Scientist: The target is a Streptomyces F420-dependent PPOX class oxidoreductase of the TIGR03618 family.

Target sequence: MFSEEVVALLSKRVTGVITTLLPDGSPHSVIAGVVIEGDELVSHTGPGARRLDNLRADPRINIIAIDPETPMRYLEVRGTAVIEETRGAELVQTFKDHAEKYDLPEEAGRVAPEATVVKIRVTPKKIGYHDLDPSRMGPERLQNRRS

Starting minibinder: GKSAAEQTLELFLEFVAKTTKLTKEQKKKRKKRRKKGDEDEDDDLDDELEALVNAAFVAAAAGIEGDAEVSARALEMLRELMEAINAFAARLRR

Backbone model:
Amino acid sequence: MFSEEVVALLSKRVTGVITTLLPDGSPHSVIAGVVIEGDELVSHTGPGARRLDNLRADPRINIIAIDPETPMRYLEVRGTAVIEETRGAELVQTFKDHAEKYDLPEEAGRVAPEATVVKIRVTPKKIGYHDLDPSRMGPERLQNRRS
Amino acid sequence: GKSAAEQTLELFLEFVAKTTKLTKEQKKKRKKRRKKGDEDEDDDLDDELEALVNAAFVAAAAGIEGDAEVSARALEMLRELMEAINAFAARLRR
């Protein structure tokens, strides 16, 4: 279960820096949208994204999400990912569900029956929430910066 | 007439369909270039396509979920991305 601070940050329609591992172990990063679904994080992309090939070979994933209201507040999630592809009728139904939520016309979901969208579902293993604003840091935290 | 959010969704779905097709075309061109030894160009093309797709997903989310001002700006950005993906497709087919 995500903490209230993490939920509050992610509910702001954030984008995150998503890092996956290339075959030689080098990091590869992109910016993509990230949302909460239950106890997991979800990001969507097209079927040709390099991070999909990376995740199929090595499921480790890292996500940095920066609060759009201040760069002093950010979240890091380390975890593993599974990939789910959505096509045709299933994709149309997904957009129909969004249309009902956002009061979109029903015909909007009929535009692209052949389209493919890929869901990356992330199971967190470690979550780091950071609020670096000095006005929100206690005196004890500032004292710990002594050399 | 159609709202900005409806136009955003329709244009986004058109974008996704086009990139699905381009992904298949890029895979076919990748096989041909690997026979010629042009693997570095494959990485650049893959990165460019991924960047365009990522930008479109971000713009679509903003256009569907934002207020009227945010949705209008997101729709304009998605139109620019559609022009960019059409240019990418033309370059891929040369």
């Amino acid at each position: 279960m995500f903490s209230e601070e993490v939920v509050a940050l992610l509910s702001k329609r954030v984008t995150g820096v998503i890092t996956t591992l290339l075959p030689d172990g080098s990091p590869h990063s992109v910016i993509a949208g990230v949302v909460i679904e239950g106890d997991e994080l979800v990001s969507h992309t097209g079927p040709g994204a390099r991070r999909l090939d990376n995740l199929r070979a090595d499921p480790r994933i890292n996500i940095i999400a920066i609060d759009p209201e201040t760069p002093m507040r950010y979240l890091e999630v380390r975890g593993t990912a599974v990939i789910e592809e959505t096509r045709g009728a299933e994709l149309v139904q997904t957009f129909k569900d969004h249309a009902e939520k956002y009061d979109l016309p029903e015909e909007a979901g009929r535009v692209a029956p052949e389209a493919t969208v890929v869901k990356i579902r992330v199971t967190p293993k470690k979550i780091g929430y950071h609020d670096l604003d000095p006005s929100r840091m206690g005196p004890e935290r500032l004292q710990n910066r002594r050399s | 007439g159609k709202s900005a959010a409806e136009q955003t969704l329709e244009l986004f779905l058109e974008f996704v369909a086009k990139t699905t097709k381009l992904t298949k075309e890029q895979k076919k061109k990748r096989k041909k270039r690997r026979k010629k030894g042009d693997e570095d160009e494959d990485d650049d093309l893959d990165d460019e396509l991924e960047a365009l797709v990522n930008a479109a997903f971000v713009a679509a989310a903003a256009g569907i979920e934002g207020d009227a001002e945010v949705s209008a700006r997101a729709l304009e950005m998605l139109r620019e991305l559609m022009e960019a993906i059409n240019a990418f497709a033309a370059r891929l087919r040369r």

Colleague: All structures here are computed, as is every verdict on whether an edit strengthens or weakens binding.

Scientist: The first mutant changes the binder's Q to L at position 26, D to E at 47, V to I at 58 and A to L at 59. What do the old residues touch?

Colleague: D47 forms a salt bridge with the target's R50, V58 rests on its T15, and the others make no lasting contact. The mutant ranks better and becomes the best design so far. The bridge disappears, while I58 stays on T15. The larger isoleucine may fit more snugly, but no edit is isolated.

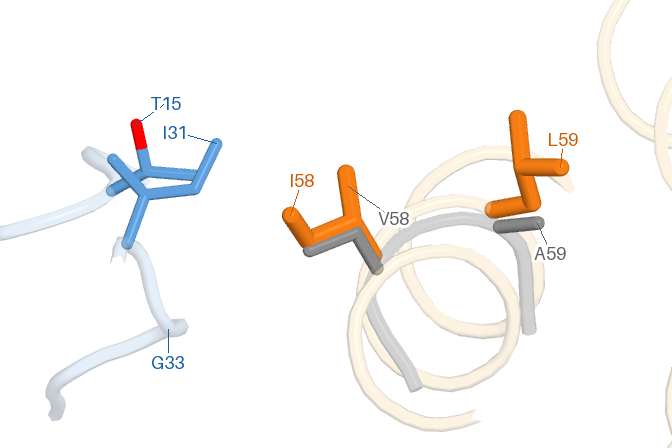
Edits V to I at 58 and A to L at 59 near target T15, I31 and G33, with old side chains gray, new ones orange and target residues blue. Here and below, any dashes link polar atoms that lie close in one sampled model; a bond that most other predictions lack is treated as absent in the text.

Scientist: Next come F to Y at 12, T to I at 19, N to D at 54 and E to M at 65.

Colleague: F12 touches the target's F95, N54 hydrogen-bonds to its R51, and E65 engages its R13 and Y102. T19 is free. Predicted affinity is far lower, with no reliable placement of the binder. Losing the charge that pairs with R13 may contribute.

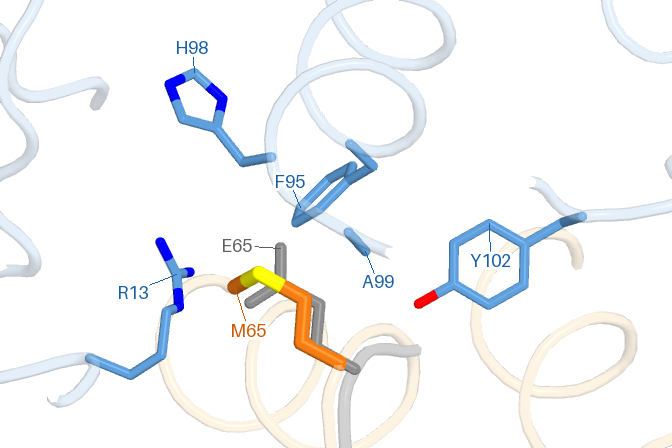
E to M at 65, overlaid on the earlier pose, with target R13, F95 and Y102.

Scientist: What about N to D at 54 with L to F at 49?

Colleague: N54 has that hydrogen bond, and L49 has no stable partner. This pair ranks better and is kept. D54 hydrogen-bonds to the target's T45 and forms a salt bridge with its R51, while F49 makes no firm contact. A carboxylate beside arginine is the likely benefit.

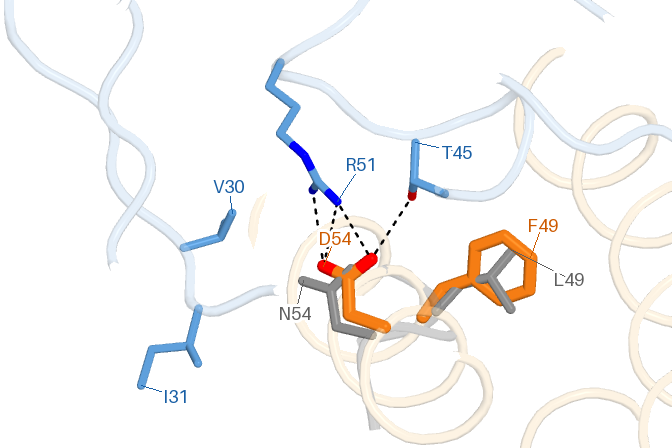
N to D at 54 and L to F at 49, with target T45 and R51.

Scientist: And A to S at 17 with F to L at 57?

Colleague: A17 grazes the target's A112 and A115, and F57 lies against its H44, T45 and V117. The edits are expected to reduce affinity greatly. S17 has no regular partner and L57 keeps only T45, so leucine probably cannot cover the ring's surface.

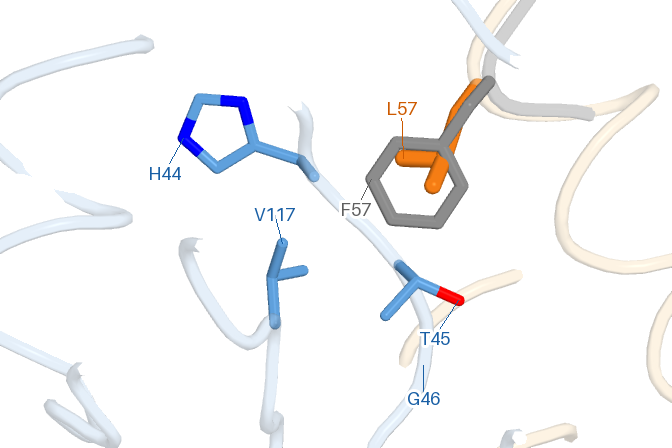
F to L at 57, with target H44, T45 and V117.

Scientist: Suppose the first helix takes L to V at 9 and L to W at 13.

Colleague: L9 contacts the target's F95 and A108, and L13 its G109 and V111. That ranks worse. W13 spreads across target G88, L91, V92, V111 and V117, but V9 only brushes A108. The added bulk may not make up for losing F95.

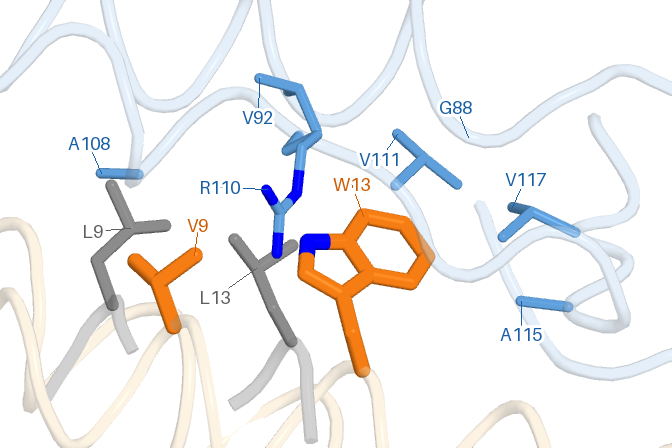
L to W at 13 and L to V at 9, with target V92, A108 and V111.

Scientist: How about L to W at 9, L to A at 13, D to Y at 46 and D to F at 54?

Colleague: The leucines sit as before, D46 skims the target's R50, and D54 holds its T45 and R51. This ranks far worse and yields no trustworthy complex. Phenylalanine cannot make either of D54's polar bonds, which is one possible cause.

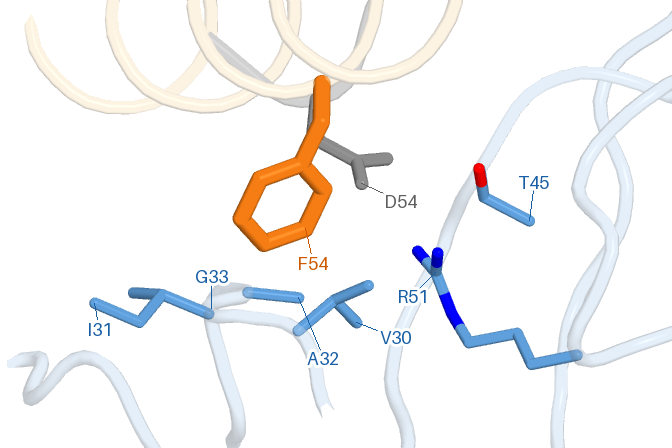
D to F at 54, overlaid on the earlier pose, with target T45 and R51.

Scientist: What of L to M at 9 with E to R at 80?

Colleague: L9 still meets the target's F95 and A108, while E80, in the third helix, lacks a partner. Predicted affinity is higher, and both edits carry forward. M9 reaches target V92, K96, L104 and E107, and binder F12 moves from F95 to L91 and V92. R80 stays unengaged, so methionine's flexible reach is the likelier explanation.

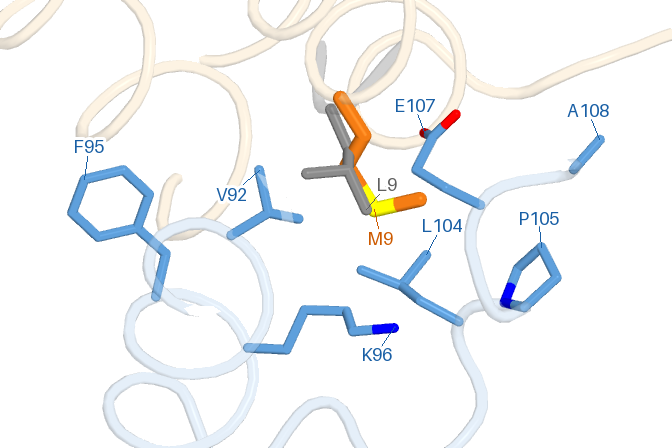
L to M at 9, with target V92, K96, L104 and E107.

Scientist: Then F to Q at 57 with S to E at 71?

Colleague: F57 now covers the target's H44, T45, G46, L91 and V117, and S71 grazes its K101. The mutant ranks far worse, and its position is uncertain. A polar amide probably replaces the ring's nonpolar packing poorly.

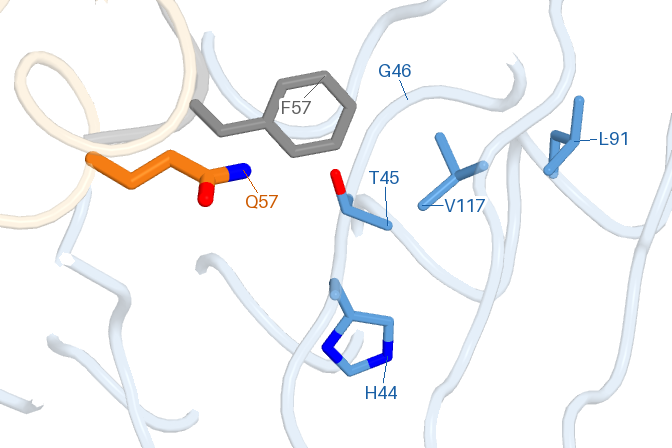
F to Q at 57, with target H44, T45, L91 and V117.

Scientist: And F to Q at 57 alongside L to N at 13 and A to V at 60?

Colleague: Besides F57's contacts, L13 touches the target's G88, V92 and E107, and A60 brushes its F95. Predicted affinity is much lower, again without a dependable pose. The shared glutamine is suspect, though asparagine also removes a hydrophobic side chain.

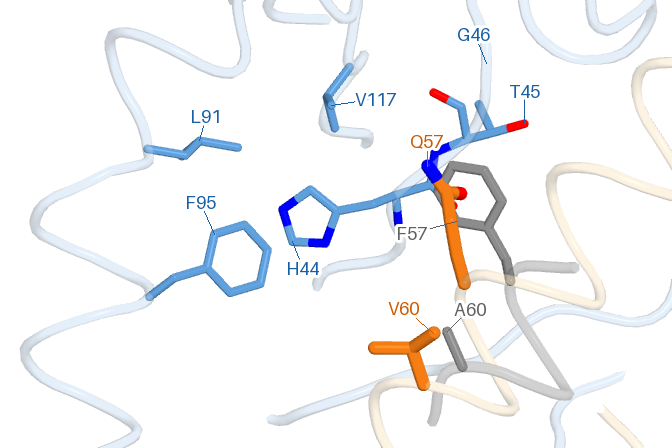
F to Q at 57 and A to V at 60, with target H44, F95 and V117.

Scientist: Take E to A at 6, L to A at 13 and E to D at 47.

Colleague: E6 leans on the target's P105, L13 sits as just described, and E47 hardly reaches the target's R50. These edits are expected to enhance affinity, giving a new best design so far. The binder shifts: A6 keeps P105, A13 meets target F95 and V111, and M9 gains F95, H98 and A99. D47 hydrogen-bonds to target H28 and restores the R50 bridge. Shorter side chains may let the helices settle differently, although A13 also appeared in a much poorer mutant, so context matters.

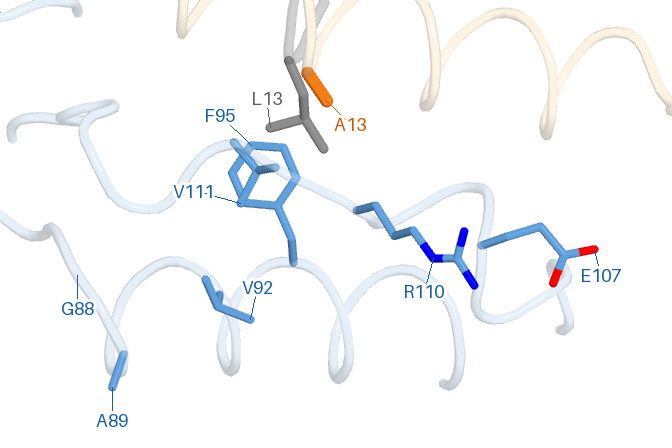
L to A at 13, with target V92, F95 and V111.

Scientist: What happens with D to N at 54, I to V at 58, A to Y at 62 and I to M at 64?

Colleague: On the target, D54 holds T45 and R51, I58 covers T15, I31 and A32, A62 skims R13, and I64 meets H98 and Y102. The result ranks far worse. Y62 lies against R13, but N54 offers only hydrogen bonds, V58 keeps only T15, and M64 loses Y102. Lost charge pairing and thinner packing probably add up.

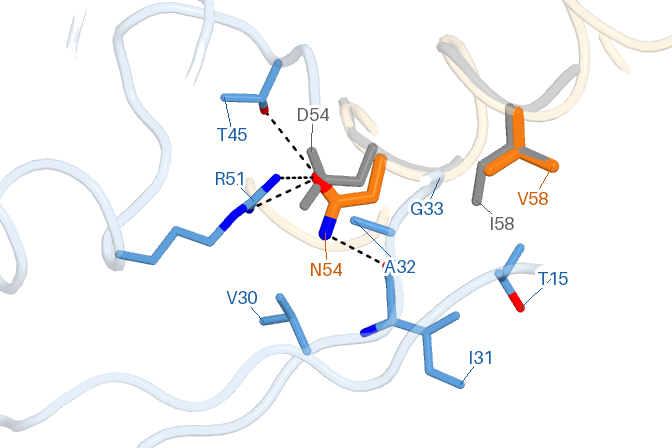
D to N at 54 and I to V at 58, with target T15, I31, A32 and R51.

Scientist: Consider A to H at 6, E to Y at 50, V to T at 53 and F to S at 57.

Colleague: A6 touches the target's P105, V53 grazes its T45 and G46, and F57 occupies its usual patch. E50 nestles against target V30, A49 and R50 and bonds to R51 through both backbone and charge. Predicted affinity is far lower, and no convincing pose emerges. Losing either the acid or the ring could explain it.

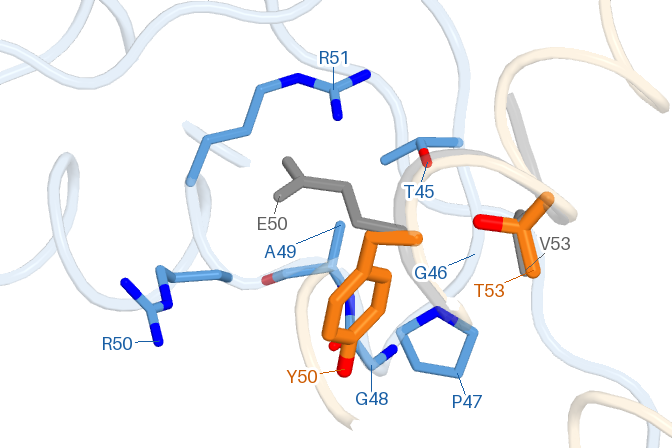
E to Y at 50 and V to T at 53, overlaid on the earlier pose, with target T45, R50 and R51.

Scientist: How do Q to L at 7 and A to E at 84 fare?

Colleague: Neither original residue holds on to the target. The pair ranks far worse. The replacements make no contact either, but binder M9 loses target H98, A99 and G109, and binder E10 nears the like-charged target E107. Any effect seems indirect.

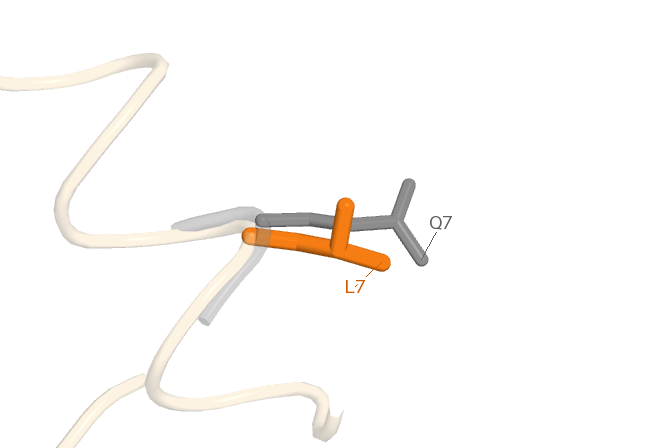
Q to L at 7, with no target residue close enough to draw.

Scientist: And A to S at 13, F to H at 49, F to I at 57 and I to T at 58?

Colleague: A13 meets the target's F95 and V111, F49 now touches its G48, and F57 and I58 fill their patches. A large drop in affinity is predicted. S13 hydrogen-bonds to the target backbone at G109 and R110 but leaves F95. H49 loses G48, I57 loses V117, and T58 only brushes T15 and G33. The new bonds apparently cannot repay the lost packing.

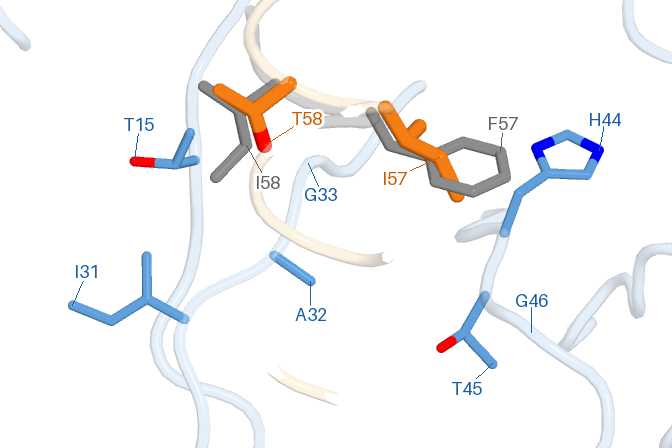
F to I at 57 and I to T at 58, with target T15, I31, H44 and T45.

Scientist: What about Q to L at 7, R to K at 30 and I to L at 85?

Colleague: Only R30 has a partner, a salt bridge to the target's D53. This ranks far worse. K30 keeps the charge but not the bridge, perhaps for lack of reach, and binder M9 again leaves target H98 and A99.

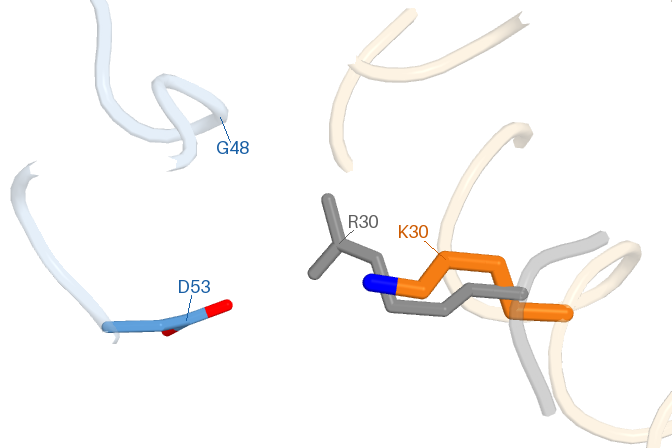
R to K at 30, with target G48 and D53.

Scientist: Suppose we have M to S at 9, A to E at 13, D to T at 54 and A to Q at 62.

Colleague: M9 and A13 share the target's F95, D54 holds its T45 and R51, and A62 skims its R13. The edits are expected to reduce affinity sharply, and the binder cannot be placed reliably. Polar groups on a hydrophobic patch and a missing salt bridge are both plausible causes.

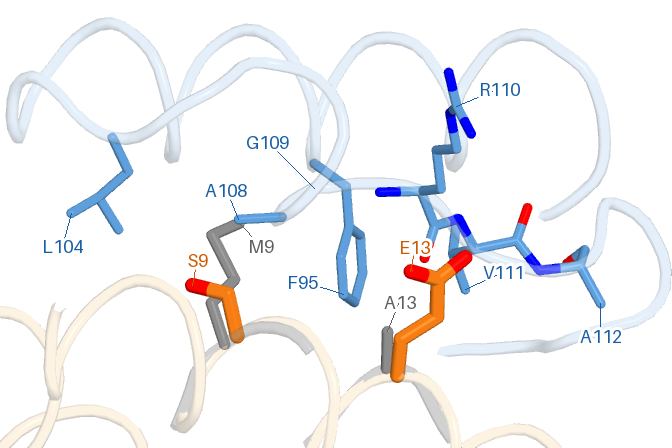
M to S at 9 and A to E at 13, overlaid on the earlier pose, with target F95, L104 and V111.

Scientist: And Q to L at 7 with V to T at 70?

Colleague: Neither has a lasting target contact. The mutant ranks far worse. The new residues are also unengaged, while binder M9 loses target F95, H98 and A99. Every mutant carrying L7 fares badly, but it never appears alone, and its contacts do not explain why.

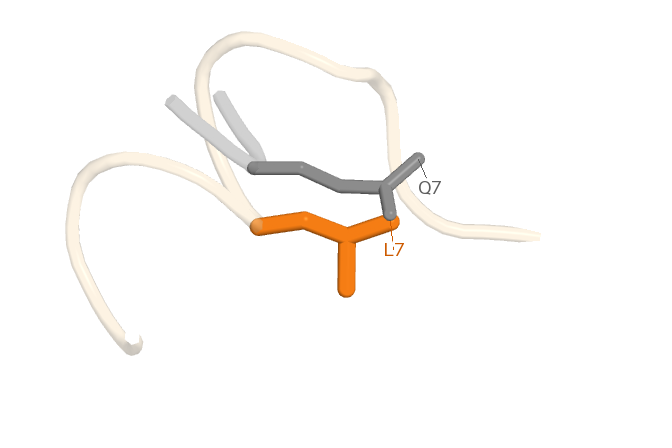
Q to L at 7, with no target residue within drawing range.

Scientist: Which design is best overall?

Colleague: The one from the edits at 6, 13 and 47. Relative to the start it carries A6, M9, A13, L26, F49, D54, I58, L59 and R80, with D47 restored. It ranks far better than the start, with a confidently predicted interface.

Final sequence: GKSAAAQTMELFAEFVAKTTKLTKELKKKRKKRRKKGDEDEDDDLDDEFEALVDAAFILAAAGIEGDAEVSARALEMLRRLMEAINAFAARLRR

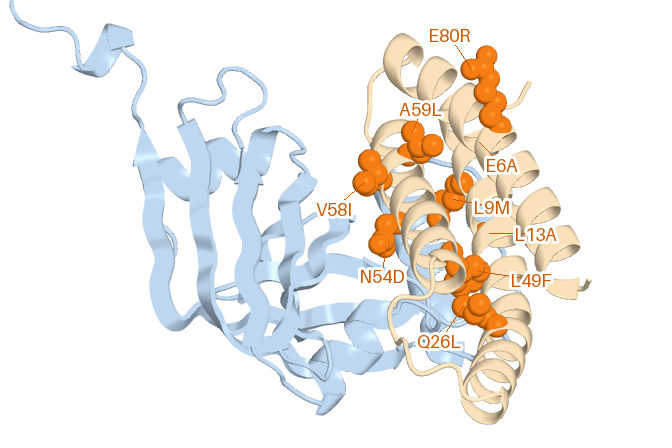
The final complex, with the target pale blue, the binder pale orange and side chains that differ from the start as orange spheres.

Scientist: So what does this target want from a binder?

Colleague: The predictions favor acids at binder positions 47, 50, 54 and 65, facing the target's R50, R51 and R13, and arginine at 30 for its D53. They favor phenylalanine at 57 against target H44, T45 and V117, isoleucine at 58 over T15, I31 and A32, and isoleucine at 64 beside H98 and Y102. Around the target's F95, they favor flexible methionine at 9, with F12 and a small A13.

They disfavor replacing the ring at 57, shrinking 58, neutralizing 54, polar residues at 9 or 13, and leucine at 7. Since the edits all come in groups, each single preference remains an inference.